Engineer: The target is a bacterial CHRD domain-containing protein.

Target sequence: MVSAHEVRNFVAVLSGGEEVPAVDTHARGLAEFQLNQDGDELAFRLIVANIEDVVASHIHCGPEGVNGPVVAFLYPGPVVSPNGSLAQGTLTASDVIPRPDSPACPGGISTFDDLIAKMRSGGAYANVHTVINPGGEIRGQVR

Starting minibinder sequence: KRKFKLLSYSYKYNKRIKVWEFRFTYTLDGKEYYSESNFQFFSEDSDGEEVFREYLKYFKRNL

Backbone model:
Amino acid sequence: MVSAHEVRNFVAVLSGGEEVPAVDTHARGLAEFQLNQDGDELAFRLIVANIEDVVASHIHCGPEGVNGPVVAFLYPGPVVSPNGSLAQGTLTASDVIPRPDSPACPGGISTFDDLIAKMRSGGAYANVHTVINPGGEIRGQVR
Amino acid sequence: KRKFKLLSYSYKYNKRIKVWEFRFTYTLDGKEYYSESNFQFFSEDSDGEEVFREYLKYFKRNL
Repeated sequence: MVSAHEVRNFVAVLSGGEEVPAVDTHARGLAEFQLNQDGDELAFRLIVANIEDVVASHIHCGPEGVNGPVVAFLYPGPVVSPNGSLAQGTLTASDVIPRPDSPACPGGISTFDDLIAKMRSGGAYANVHTVINPGGEIRGQVR
Repeated sequence: KRKFKLLSYSYKYNKRIKVWEFRFTYTLDGKEYYSESNFQFFSEDSDGEEVFREYLKYFKRNL
């Protein structure tokens, strides 16, 4: 069942330099994702360092260097200054926020399978928003 | 000294995820860009034009 284009494990390495515009910060993050064998559950864990007042974290649709829309939550709040682990959980179809085709989200995302396709193609990124950087403090493309 | 020029924009409040969302085009040193962005902390009752202008101030501070 698994083929070369059926990658089920993903990583995003988050830094301020990947934000658009870039953010001068010592904050760093790592998001790890694991799609189950049935292809309908995406487990994740998100760790961060040197960061304060995290408001939220998401997966966004968008190519590298392009700001795009939120397509799933990784951490919905409340505001926290974590010591490593920020969030972990499992995303399913009900967690997907559908988005139309646009320059930031070519082809759009309608389904869970569409989200996974974006993650496989380099068309999605992880982002962590803070009080000081509400547009995002650290960002990393999912690969 | 990068030259920013806003070309077009729109905003809406996304009730499902409780954020203001923006779509805008701009030039930076004459090159055209497209962005979809969001901004936390402002309620649905906020003036969307004002929220977008605050977002632009934030966006431009790091150019």

Every structure and every effect on binding here is computed, not measured.

What do E21F and E36K, on the binder's second and third strands, do?

Analyst: Predicted affinity decreases sharply. In the parent sequence, Glu21 forms a salt bridge with target Arg99, while Glu36 pairs backbones with target Asn67 and Gly68 and hydrogen-bonds to target Ser102. The mutant has no reliable placement, perhaps because it removes both negative charges.

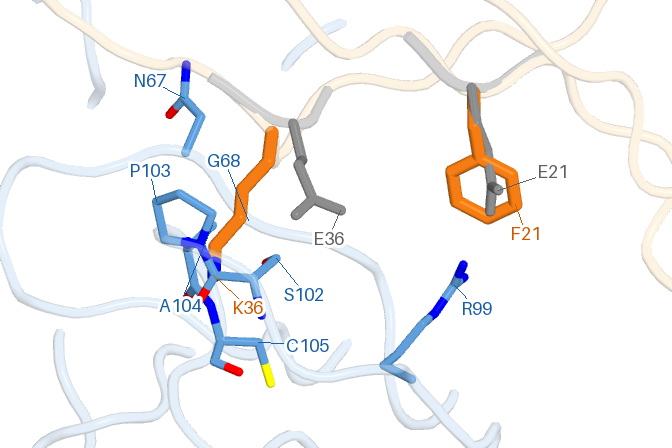
E36K and E21F overlaid on the parent pose near target Asn67, Arg99 and Ser102, with old side chains gray, new ones orange and target residues blue. Dashes in these pictures mark polar contacts in a single prediction; the text follows the consensus of the predictions, so the two can differ.

Engineer: What about Y34W on the third strand, with R61E in the helix?

Analyst: This is a far poorer predicted binder. Trp34 keeps tyrosine's contact with target Pro103 but not Ala104. Glu61 loses arginine's hydrogen bonds to target Ile132 and Asn133, plausibly because a carboxylate cannot donate them. Binder Tyr58 also loses its bonds to the target backbone.

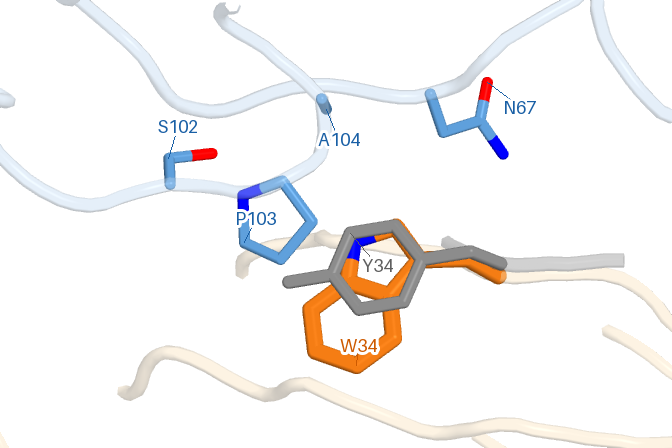
Y34W beside target Pro103 and Ala104.

Engineer: And Y34R with F59S in the helix?

Analyst: They are predicted to destabilize the complex greatly. Tyr34 normally rests against target Pro103 and Ala104, and Phe59 against target Pro21. The mutant's pose is uncertain, but polar side chains probably replace this ring-on-proline packing poorly.

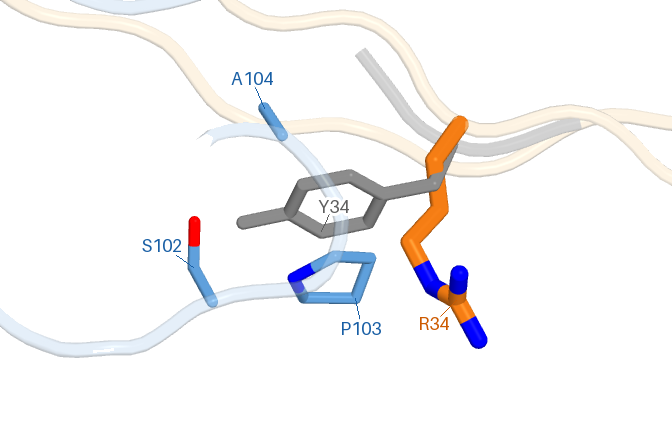
Y34R overlaid on the parent pose near target Pro103 and Ala104.

Engineer: How does F39P, on the third strand, fare with R61Y?

Analyst: Predicted affinity decreases. Pro39 touches target Pro134 as phenylalanine does, but Tyr61 gives up arginine's hydrogen bonds, and binder Tyr58 lets go of target Gly135 and Gly136. Binder Arg23 also nears the like-charged target Arg99. These costs seem to outweigh new contacts between binder Asn38 and target Val70.

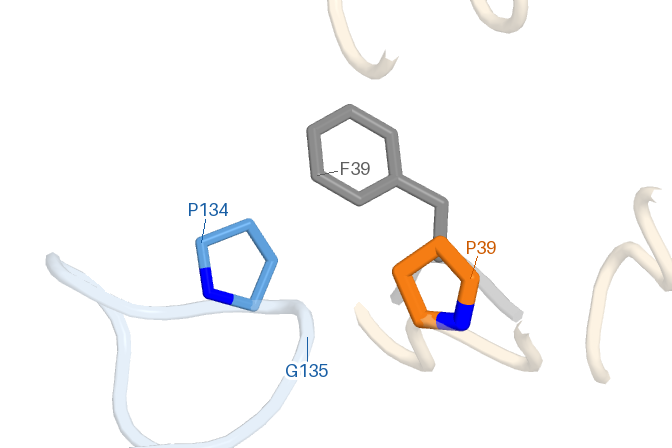
F39P beside target Pro134 and Gly135.

Engineer: What happens with E36N, F59L and R61S?

Analyst: The mutant is a much poorer predicted binder, with no dependable pose. It alters the partners of target Ser102, Pro21 and Ile132 at once, removing an acid, a ring and a long hydrogen-bond donor. Any of these could be responsible.

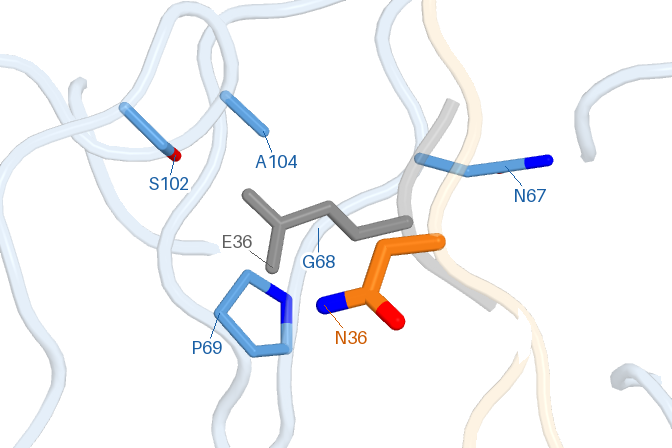
E36N overlaid on the parent pose near target Asn67, Gly68 and Ser102.

Engineer: And E21Q with F59V?

Analyst: Predicted affinity decreases steeply, and the binder cannot be placed with confidence. Glutamine keeps glutamate's shape but lacks the charge that pairs with target Arg99, while valine offers target Pro21 less surface than phenylalanine. Either loss may matter.

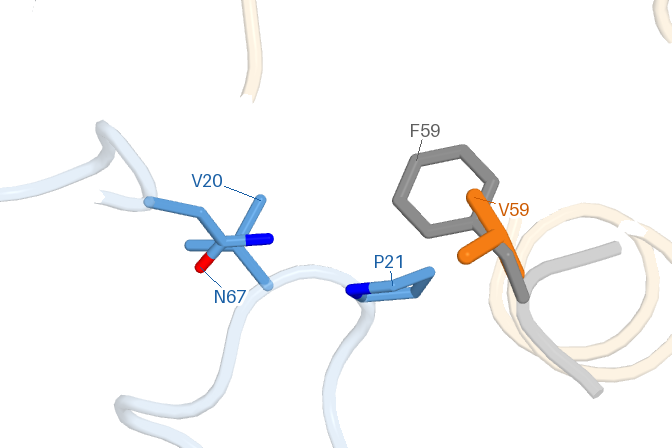
F59V overlaid on the parent pose near target Val20 and Pro21.

Engineer: What about N38S and F39M on the third strand, plus Y58K in the helix?

Analyst: This is a better predicted binder and becomes the parent sequence. Tyr58's hydrogen bonds to target Gly135 and Gly136 give way to one from Lys58 to the backbone of target Val131. Lys58 and Met39 both retain contact with target Pro134, and Ser38, like asparagine, only grazes the target. Binder Asn62 gains a bond to target Asn133, while binder Phe41 leaves target Pro134. Flexible side chains may fit this target loop better than two rings.

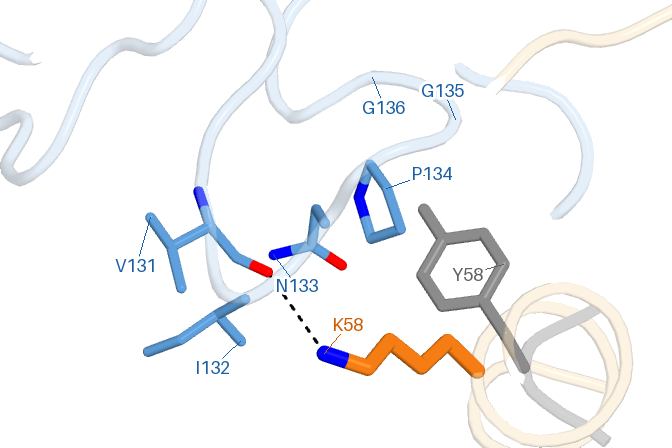
Y58K beside the target stretch from Val131 to Gly136.

Engineer: From there, what do S35Y and E36F on the third strand do?

Analyst: They are predicted to destabilize the complex severely, leaving its geometry uncertain. In the parent sequence, Ser35 and Glu36 both hydrogen-bond to target Asn67, and Glu36 also to target Ser102. Two bulky rings probably disrupt that close polar fit.

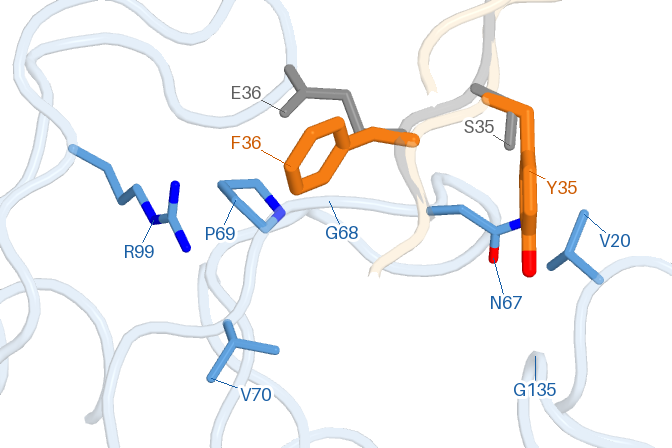
E36F and S35Y overlaid on the parent pose near target Asn67, Gly68 and Pro69.

Engineer: And E21Y with S38P?

Analyst: Predicted affinity decreases greatly, and no trustworthy pose emerges. Tyrosine cannot keep the salt bridge to target Arg99. Ser38 only brushes target Val70 and Pro134, but proline lacks a backbone NH and could distort the binder's strand.

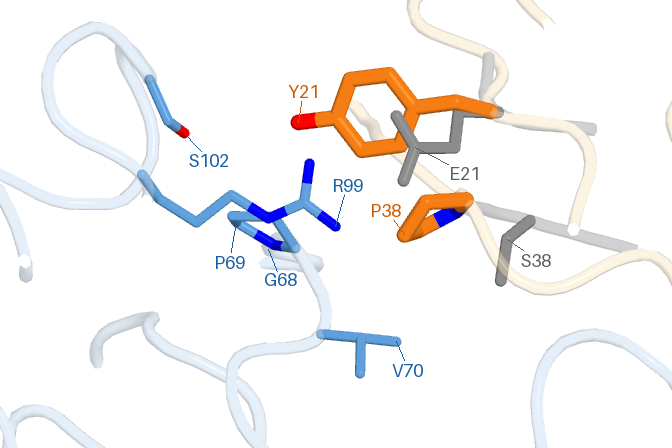
S38P and E21Y overlaid on the parent pose near target Val70 and Arg99.

Engineer: What about R16D and I17W, in the loop before the second strand?

Analyst: That gives a far poorer predicted binder. Arg16 hydrogen-bonds to the backbone of target Ser94 and Val96 and lies against Ile97; Asp16 makes no lasting contact. Trp17 keeps isoleucine's contacts with target Phe73 and Ile97. The short, acidic Asp16 is the likelier cause, though neither substitution appears alone.

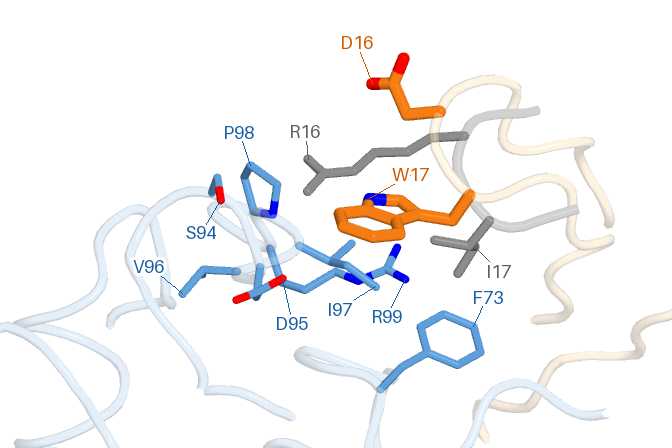
I17W and R16D beside target Phe73, Ser94, Val96 and Ile97.

Engineer: How does S35H do with R61T and N62Y in the helix?

Analyst: Predicted affinity decreases markedly. His35 still bonds to target Asn67 and adds contact with Val66. However, Thr61 loses the bond to target Ile132, and Tyr62 stays on target Pro21 but loses Asn133. Binder Lys58 switches from target Val131 to Ile132, and binder Arg16 loses its hydrogen bonds. The polar losses may outweigh the added packing.

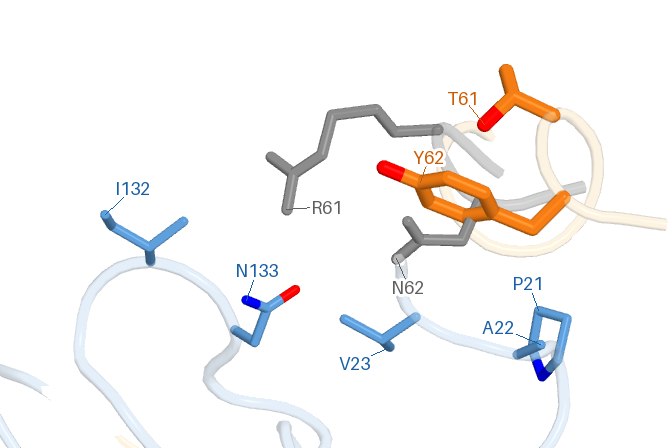
N62Y and R61T beside target Pro21, Ile132 and Asn133.

Engineer: And E36N with F41Y, in the loop after the third strand?

Analyst: The pair is predicted to destabilize the complex strongly, with no convincing pose. Asn36 shortens and neutralizes the partner of target Ser102, while Tyr41 adds a hydroxyl where phenylalanine meets target Val55 and Val79. Both mutants carrying E36N fare badly, which casts suspicion on it.

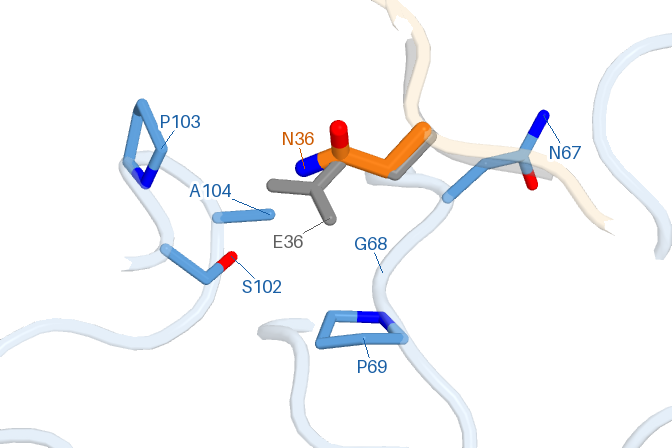
E36N overlaid on the parent pose near target Gly68, Ser102 and Ala104.

Engineer: What do V19E and Y33K, on the second and third strands, do?

Analyst: Predicted affinity increases, and both carry forward. Neither original residue has a persistent target contact. Glu19 just reaches target His58 and Phe73, Lys33 stays out of contact, and binder Glu36 leaves target Ala104. An acid near histidine may help, but the contacts do not clearly explain the gain.

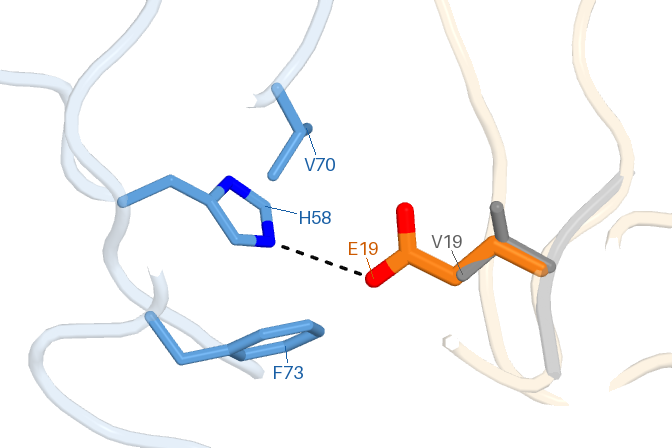
V19E beside target His58, Val70 and Phe73.

Engineer: What about F22L on the second strand, with Q40P and F41G in the loop?

Analyst: They are predicted to stabilize the complex, so this becomes the parent sequence. Where glutamine only skims the surface, Pro40 nestles against target Val55, Ala56 and His129. Gly41 gives up most of phenylalanine's packing, and position 22 remains off the interface. Binder Glu19 settles against target Phe73, and binder Glu36 regains backbone pairing with target Gly68. Rigid proline beside flexible glycine may seat the loop better. The gain comes despite binder Lys58 and Asn62 losing bonds to target Val131 and Asn133, and binder Arg23 approaching target Arg99.

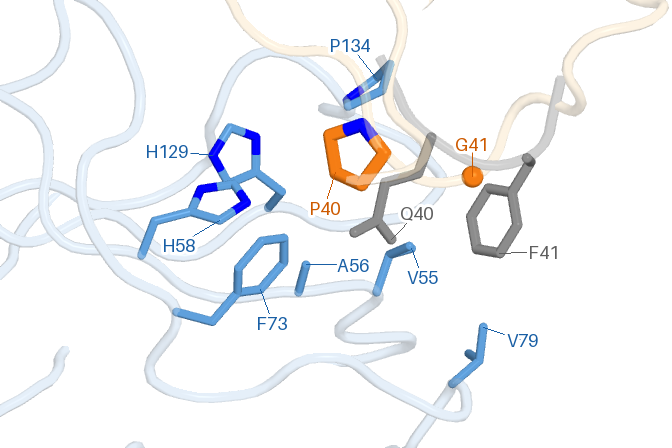
Q40P and F41G beside target Val55, Ala56, Val79 and His129.

Engineer: And Y34K, S35M and P40R?

Analyst: This is a much poorer predicted binder whose placement is unresolved. Charged side chains replace the rings lying on target Pro103 and Val55, and methionine lacks serine's hydroxyl for bonding to target Asn67. Each is a plausible mismatch.

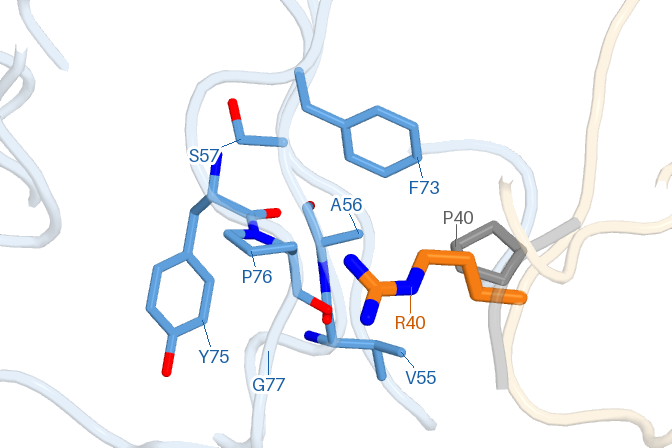
P40R overlaid on the parent pose near target Val55, Ala56 and Phe73.

Engineer: What happens with E19D, K58R and F59A?

Analyst: Predicted affinity decreases sharply. Glu19 hydrogen-bonds to target His58 and touches Phe73, but the shorter Asp19 holds neither. Arg58 keeps lysine's bond to target Ile132 and adds contacts with Val131 and Pro134. Ala59 still meets target Pro21, with less surface to offer, while binder Met39 and Phe42 lose contact with target Gly135 and Pro134, respectively. The two shortened side chains probably cost more than arginine adds.

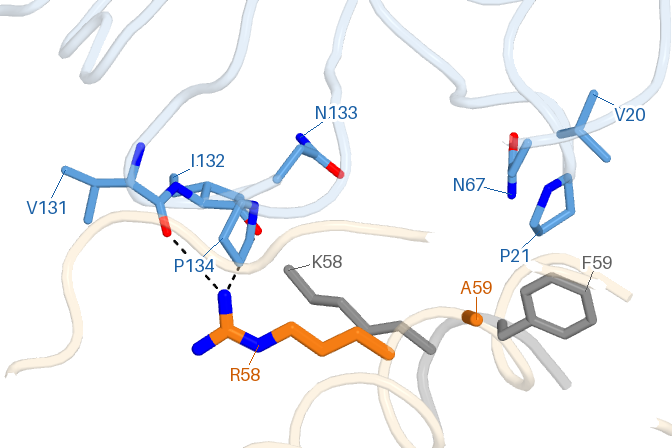
K58R and F59A beside target Pro21, Val131, Ile132 and Pro134.

Engineer: Which design comes out best overall?

Analyst: The one combining V19E, F22L, Y33K, N38S, F39M, Q40P, F41G and Y58K, a far better predicted binder than the start, with a confidently modelled interface.

Its sequence: KRKFKLLSYSYKYNKRIKEWELRFTYTLDGKEKYSESSMPGFSEDSDGEEVFREYLKKFKRNL

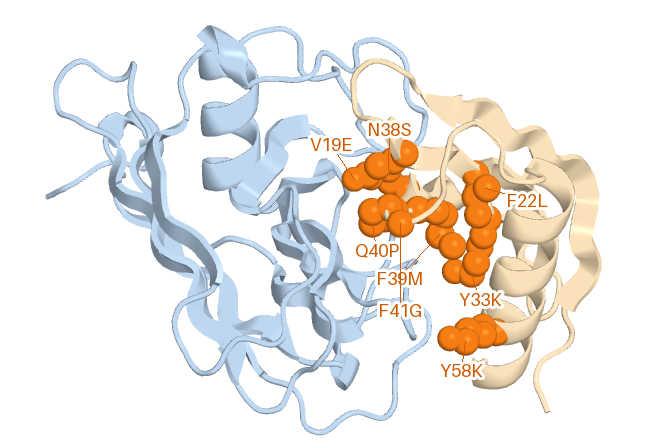
The final complex, with the target pale blue, the binder pale orange and side chains that differ from the start as orange spheres.

Engineer: What does this target want from a binder?

Analyst: Every mutant combines substitutions, so individual roles are inferred. On the binder's strands, the predictions favor Glu21 opposite target Arg99, Glu19 reaching target His58, and Ser35 and Glu36 bonding around target Asn67 and Ser102. They favor long hydrogen-bond donors facing the target backbone, as binder Arg16 and Lys58 provide. Binder Arg61 also seems worth keeping, although it has no steady contact in the final complex.

For packing, they favor Tyr34 on target Pro103, Phe59 on target Pro21, Ile17 on target Phe73 and Ile97, Met39 on target Pro134, and a compact Pro40 and Gly41 loop beside target Val55. They disfavor mutants that remove the acids at binder positions 21 and 36, enlarge Ser35, shrink Phe59, put acids at 16 or 61, or put positive charges at 34 or 40.